A minibinder against cytochrome C from Arsukibacterium ikkense

The binder in this study covered a largely helical surface of cytochrome C from Arsukibacterium ikkense. There, leucine, methionine and threonine side chains lay among lysines and an arginine, beside a loop bearing a tyrosine. The binder was a helical protein of 81 residues.

Target sequence: MVYSGESTREDIQLGSYVIKPMALKGIMQLLATDMSKMTDAISREEWEKVIGIADRVADHEQPPLAEKMRILTFLGAEANKFKTYDKKVHDAAVEVKQAAQQGDGYRVIESFSTVQKNCLACHQEFRDRFQAHFYKQ

Starting binder: QSFREIIKEELREMNKEELKEAFRALLEDFKEEKSKRSSKSSSYLAAAYFMAAQALAEYAEKNGGYDEEIRELIIAFLKLQ

Computed backbone of the complex, before any changes:
């Protein structure tokens, strides 16, 4: 598929558009890796590493806007709940960063648990439906 | 926040190329669901599809008319009605 400043026959032709592979799974896999690294960094009291990981979690890659539209449209009435979980993860990750900047290990752990809780809540609500609709067909 | 408010908000933030891409992706999803006679999810997809088409038309009116790709996308929309 091609989307560029130059028009192609595929971009113009009715019904010939090829949907890009979903990016969401790869994004979640990168986040899962960062969550594991966070646990190790906390246990080693590597606060600079905690800060860096928290930044990546807070501002994690988003799917392309077209994929985001497909996701929100699939979710329908529950699209707001999905966006709310993502915002809660973001806000909690910012709190992890701030706590690590202060060297406050207990606050780091507390705010990281909030990150984990919101990731889990989102997965319990939506993962199976996403896999059935977008990946397993 | 309602589904329509969420979709309107997302569409408002898109540039021309993002809007075209989003509309094409929704068009393909709509065509697939139409062939399967889907139920409740088709209702939300139809709404998002119509809203994206409306956003494309409004963009074209605001920016001096239609380029060829926008014209073809709107024609594709009308043919599926």
């Amino acid at each position: 598929m091609v989307y560029s400043g130059e028009s192609t026959r595929e971009d113009i032709q009715l019904g010939s558009y090829v949907i890009k592979p979903m990016a969401l799974k790869g994004i979640m896999q990168l986040l899962a890796t960062d969550m594991s690294k966070m646990t190790d960094a906390i246990s080693r009291e590597e606060w600079e590493k905690v800060i860096g990981i928290a930044d990546r979690v807070a501002d994690h890659e988003q799917p392309p806007l077209a994929e985001k539209m497909r996701i929100l449209t699939f979710l329908g009435a529950e699209a707001n709940k999905f966006k709310t979980y993502d915002k809660k993860v973001h806000d909690a990750a910012v709190e992890v960063k701030q706590a690590a900047q202060q060297g406050d290990g207990y606050r780091v752990i507390e705010s990281f648990s909030t990150v984990q809780k919101n990731c889990l809540a989102c997965h319990q609500e939506f993962r199976d439906r996403f896999q059935a609709h977008f990946y397993k067909q | 926040q309602s589904f329509r408010e969420i979709i309107k908000e997302e569409l408002r933030e898109m540039n021309k190329e993002e809007l075209k891409e989003a509309f094409r992706a929704l068009l393909e999803d709509f065509k697939e669901e139409k062939s399967k006679r889907s139920s409740k999810s088709s209702s939300y997809l139809a709404a998002a599809y119509f809203m994206a088409a409306q956003a494309l038309a409004e963009y074209a009116e605001k920016n001096g008319g239609y380029d060829e790709e926008i014209r073809e996308l709107i024609i594709a929309f009308l043919k599926l009605q």

All structures and binding outcomes described here were computed, and none was measured. Each variant was made from, and compared with, the best design so far, called the parent.

The first swap, F3L, changed a phenylalanine in binder helix 1 that rested against target T73 and G76. The predicted result was much poorer binding. The leucine touched target L72 instead, and the binder shifted, losing contacts made by its E18 and Y44. The smaller side chain probably could not fill the ring's place.

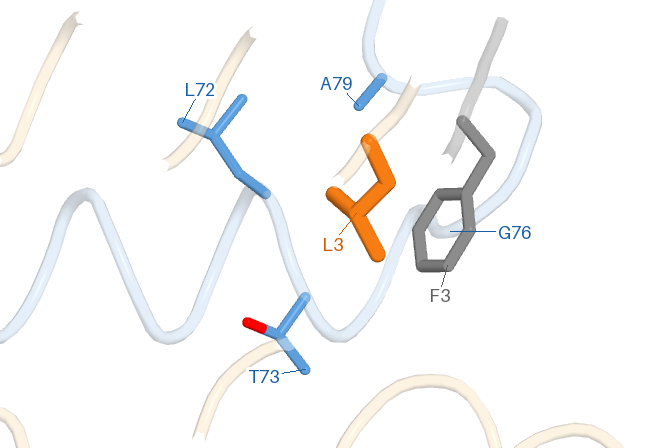
F3L near target L72, T73, G76 and A79, with the old side chain gray, the new one orange and target residues blue. Each close-up shows one of several predicted models, with close polar atoms joined by dashes; the description keeps to bonds found in a majority of the models.

E18L replaced a helix 2 glutamate that lay against target L65. Under this swap, the modelled interface became far weaker. No reliable binding arrangement emerged. Leucine might seem a natural partner for L65, and that contact alone did not explain the loss.

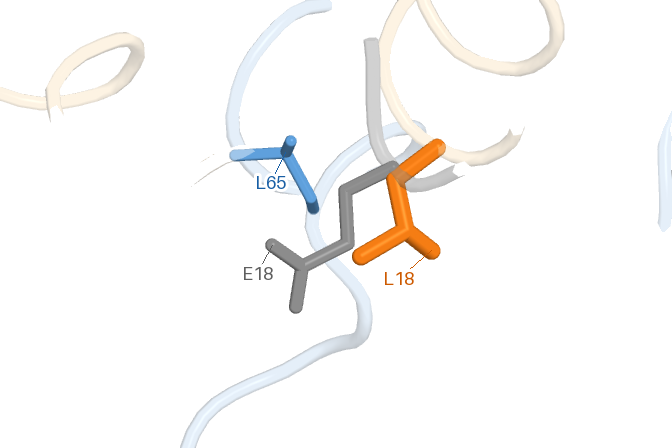
E18L beside target L65.

E10D shortened a helix 1 glutamate that touched target K68 and L72 and formed salt bridges with K68 and K83. Predicted affinity sank far below the parent's. The aspartate kept only the K83 bridge and the binder moved, suggesting that the charge needed glutamate's reach to serve both lysines.

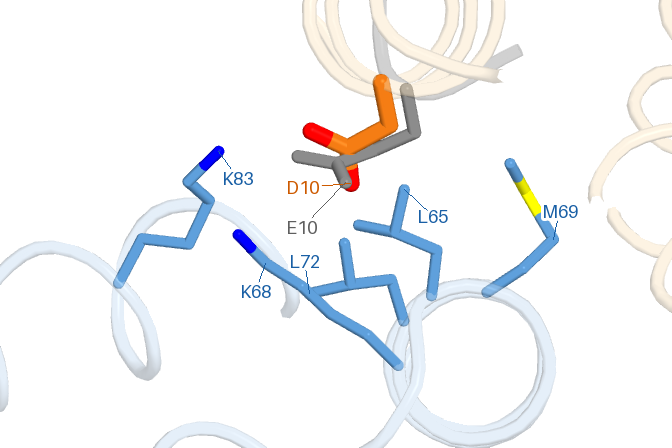
E10D with target K68, L72 and K83.

L11S and D29R came together. Binder L11, in helix 1, touched target M69, while D29, in helix 2, formed a salt bridge with target R70. Computed affinity after these swaps was sharply reduced, and the binder could not be placed with confidence. Either the lost nonpolar contact or an arginine facing another arginine could have been responsible.

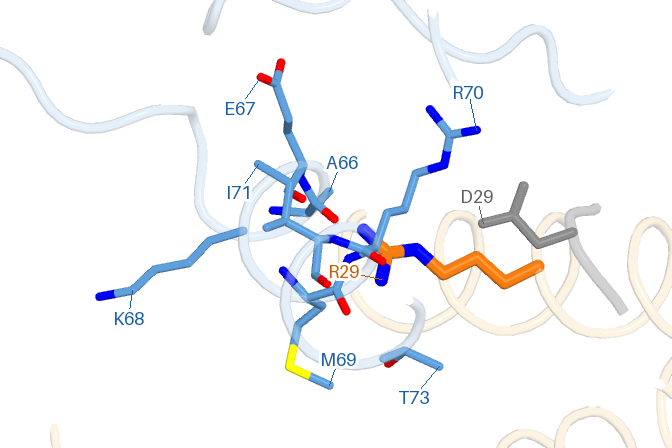
D29R laid onto the parent's pose, with target R70 and its neighbors.

E21Q and L26R altered two helix 2 residues, the first paired with target K20 and the second nestled against target M69 and T73. The variant was expected to fall far short of the parent in binding. It found no dependable position. Putting a charge against methionine was plausibly costly, although the loss of the salt bridge may also have mattered.

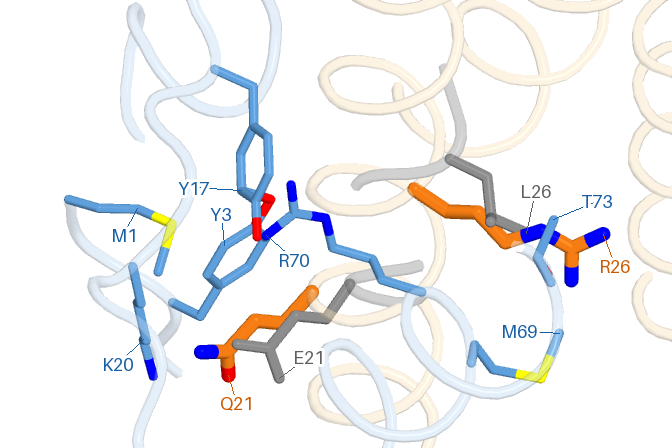
L26R and E21Q laid onto the parent's pose, with target Y17, K20, M69 and T73.

Y44R replaced a helix 3 tyrosine lying over target G76 and A77. Binding was predicted to be about the same, and the parent was retained. The arginine still touched G76 and hydrogen-bonded to the backbone of target T73 and F74. The binder also shifted, drawing its I7 and L11 off target M69, so gains and losses may have cancelled.

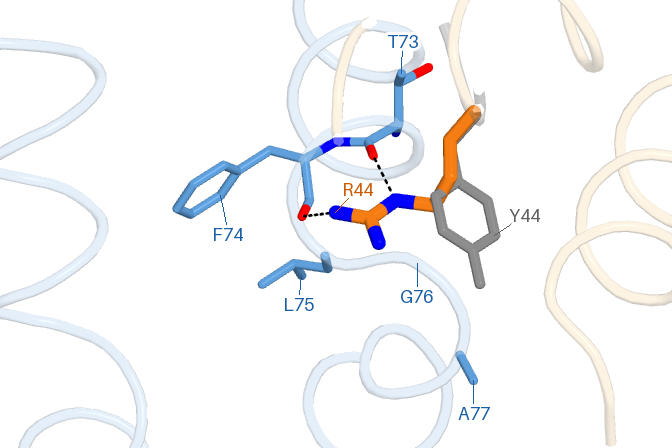
Y44R beside target T73 through A77.

E72A removed a glutamate in binder helix 4 that had no steady contact with the target. The modelled interface became stronger, and this variant became the parent. The alanine had no steady partner either, so direct contacts did not explain the gain. Alanine's preference for helices, or the removal of a charge, may have helped.

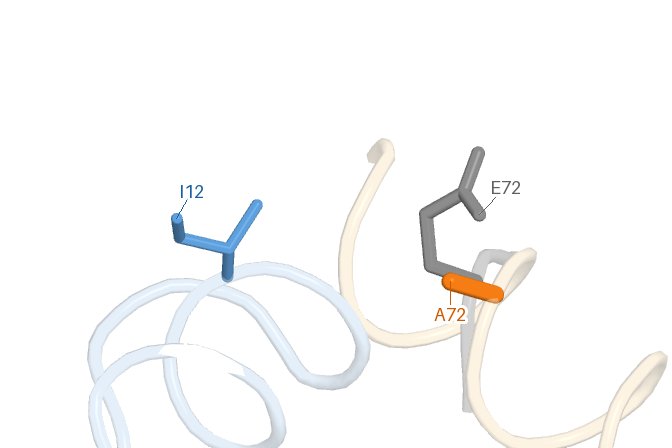
E72A with target I12.

I6S changed a helix 1 isoleucine seated against target A79, N80 and K83. Predicted affinity dropped far below the parent's, and no trustworthy placement remained. Serine was probably too small and polar to cover the alanine and the lysine's hydrocarbon stem.

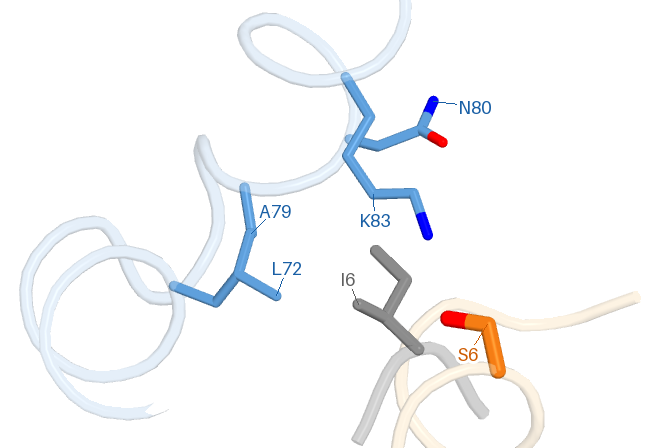
I6S laid onto the parent's pose, with target L72, A79, N80 and K83.

M14S and A48N changed a binder loop methionine touching target L65 and M69, and a helix 3 alanine touching target T73. Computed affinity improved, and both swaps joined E72A in the parent. The serine only grazed L65, while the asparagine lay against T73 and hydrogen-bonded to its backbone. The binder resettled, bringing its A22 onto target L65 and M69. The new bond, the room left by methionine, or both could have accounted for the gain.

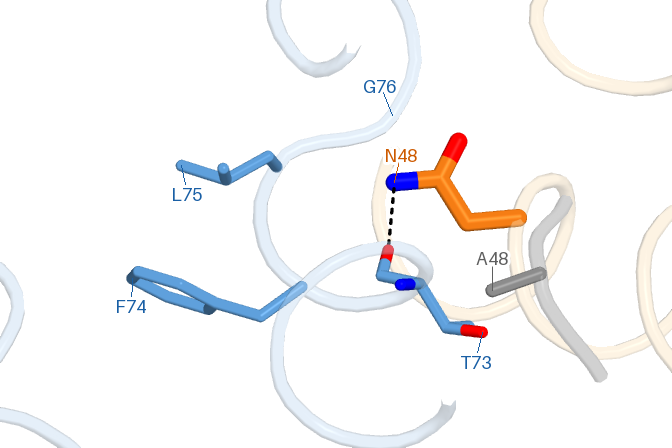
A48N with target T73 through G76, the old binder laid onto the new pose.

E18I and L45H replaced the helix 2 glutamate beside target L65 and a helix 3 leucine that now rested on target F74. The variant was expected to bind less well than the parent. Both new residues kept those partners, but binder A22 left target L65, and binder R24 left target G15 and S16. The result echoed E18L, although a more polar neighbor for F74 may have contributed.

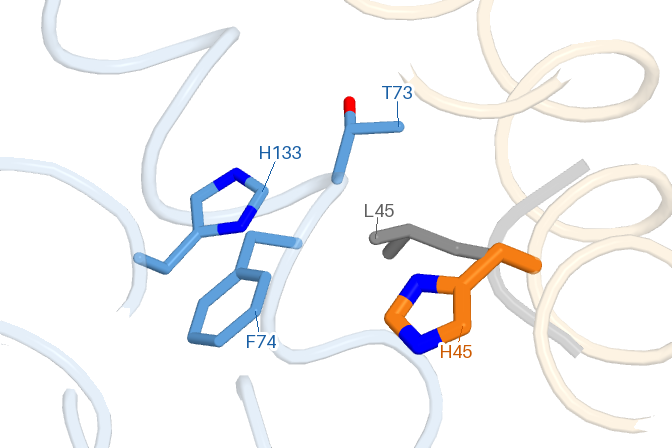
L45H with target T73, F74 and H133.

I7V and A76M changed a helix 1 isoleucine touching target M69 and L72, and a helix 4 alanine just within reach of target L14. Predicted binding was much the same, and neither swap was kept. The valine held only M69, while the methionine settled against L14, perhaps trading one nonpolar contact for another.

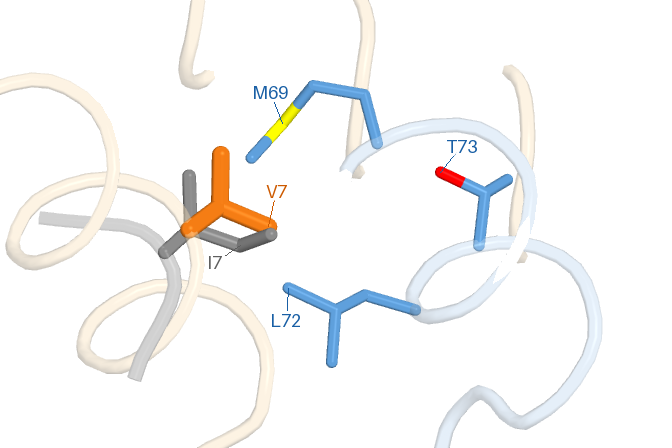
I7V with target M69, L72 and T73.

F3Q and I6L both fell in helix 1, where F3 touched target L72, T73 and G76, and I6 touched target L72, A79, N80 and K83. The modelled interface became neither clearly stronger nor weaker, so the parent stayed. The glutamine hydrogen-bonded to the backbone of L72 and T73, and the leucine kept all of isoleucine's partners except L72. Those bonds, unavailable in F3L, may have made up for the ring, while I6L preserved the bulk that I6S had removed.

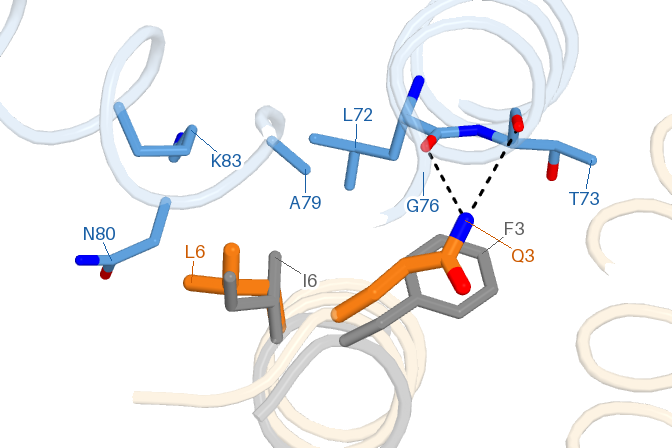
I6L and F3Q with target L72, T73, G76, A79, N80 and K83.

R24S and A52R changed a helix 2 arginine lying along target G15 and S16, and a helix 3 alanine against target T73. Predicted affinity fell far below the parent's. The serine touched target Y17 and the new arginine hydrogen-bonded to T73, but binder E69 lost its bond to the backbone of G15, and binder L11 left target M69. A looser hold on the loop or crowding near T73 may have outweighed the new contacts.

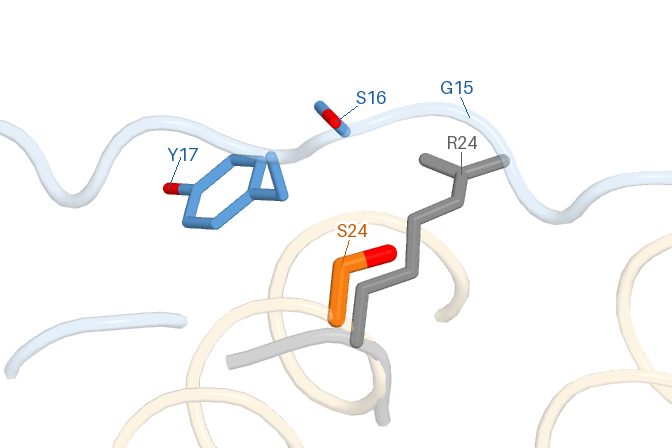
R24S with target G15, S16 and Y17.

S14E and R71A replaced the binder loop serine that grazed target L65 and a helix 4 arginine close to the like-charged target R9. Computed affinity was reduced. The glutamate reached L65 and the alanine had no steady partner, while binder E10 and R24 lost some packing. Any relief from repulsion was apparently outweighed, possibly because position 14 was better suited to a small residue.

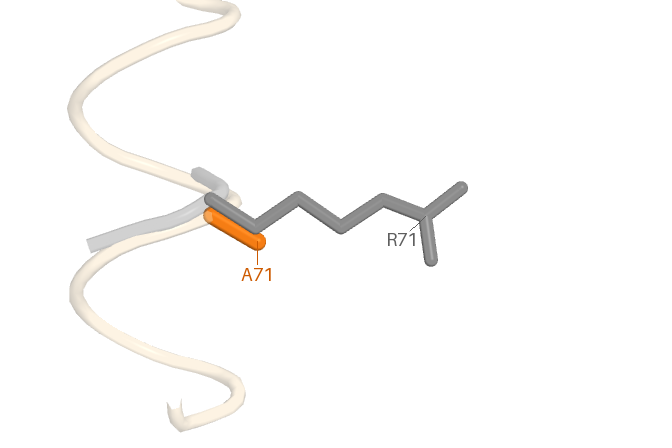
R71A, the old binder laid onto the new pose, with no target residue close enough to draw.

M51T changed a helix 3 methionine without a steady target partner. The variant was expected to roughly equal the parent in binding and was not carried forward. The threonine also made no steady contact, consistent with a position that contributed little to recognition.

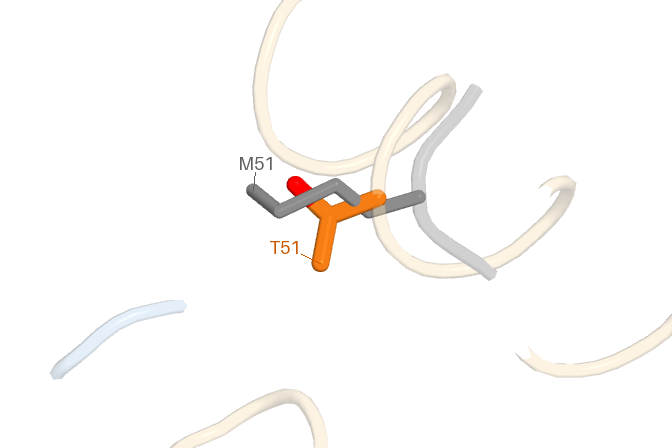
M51T, with no target residue close enough to draw.

A76M was then made alone, at the helix 4 alanine bordering target L14. The prediction was for about the same binding, and the parent stood. This time the methionine only brushed L14. Its lack of effect suggested that the earlier I7V had also been close to neutral.

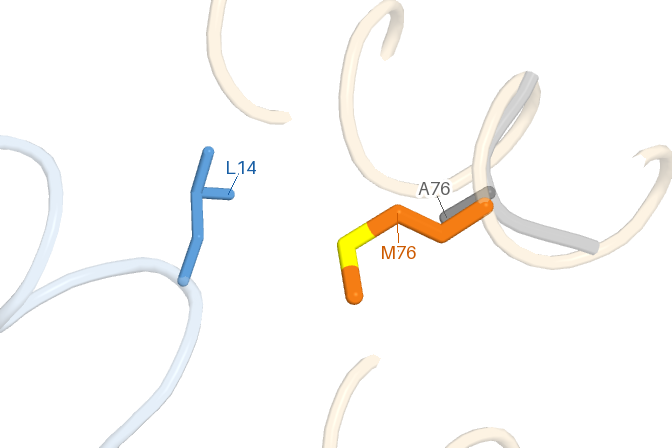
A76M beside target L14.

L11A and A25V changed the helix 1 leucine on target M69 and a helix 2 alanine against target Y17 and R70. The modelled interface held about the same strength, and the swaps were not kept. The alanine scarcely reached M69, but binder L56 came into contact with it, and the valine added target I19 and A66. These contacts may have compensated for the smaller residue at position 11.

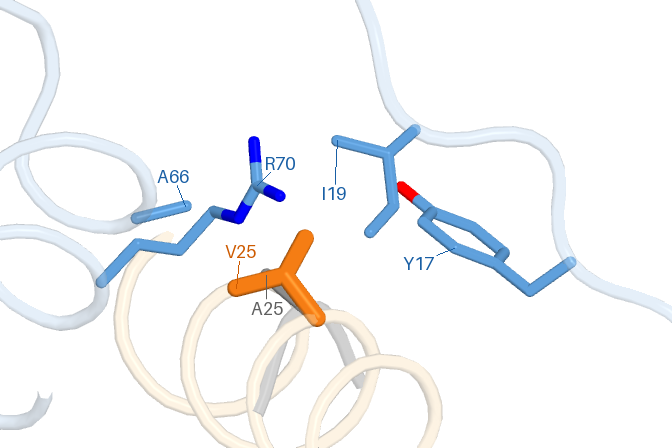
A25V with target Y17, I19, A66 and R70.

The best design overall carried M14S, A48N and E72A, and was predicted to bind better than the starting binder, with a confidently modelled interface.

Final binder: QSFREIIKEELRESNKEELKEAFRALLEDFKEEKSKRSSKSSSYLAANYFMAAQALAEYAEKNGGYDEEIRALIIAFLKLQ

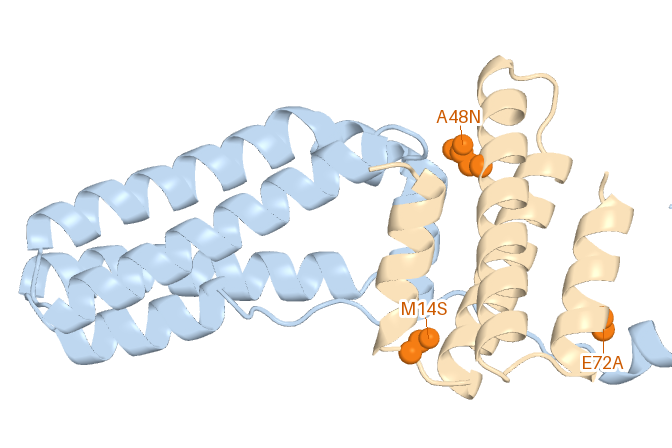
The final complex, with the target pale blue, the binder pale orange and side chains that differ from the start as orange spheres.

The predictions favored a binder that covered target M69, L72 and T73 with nonpolar residues such as F3, I7 and L26, and met the surrounding positive charges with acids. Single swaps pointed to a bulky nonpolar residue at binder position 6, glutamate at 10 to reach both target lysines, and glutamate at 18 for reasons that remained unclear. Position 3 accepted phenylalanine or, alongside I6L, a hydrogen-bonding glutamine, but fared poorly with leucine. Alanine was favored at 72, as was the pairing of serine at 14 with an asparagine at 48 that bonded to the target backbone. Binder positions 44, 51 and 76 tolerated the swaps tried.

Support for keeping binder E21, R24, L26, D29, L45 and A52 came only from paired swaps and was less certain. The predictions disfavored shortening E10, making position 6 small and polar, placing a nonpolar residue at 18, and every variant that introduced arginine at 26, 29 or 52, facing the target helix that carries M69, R70 and T73.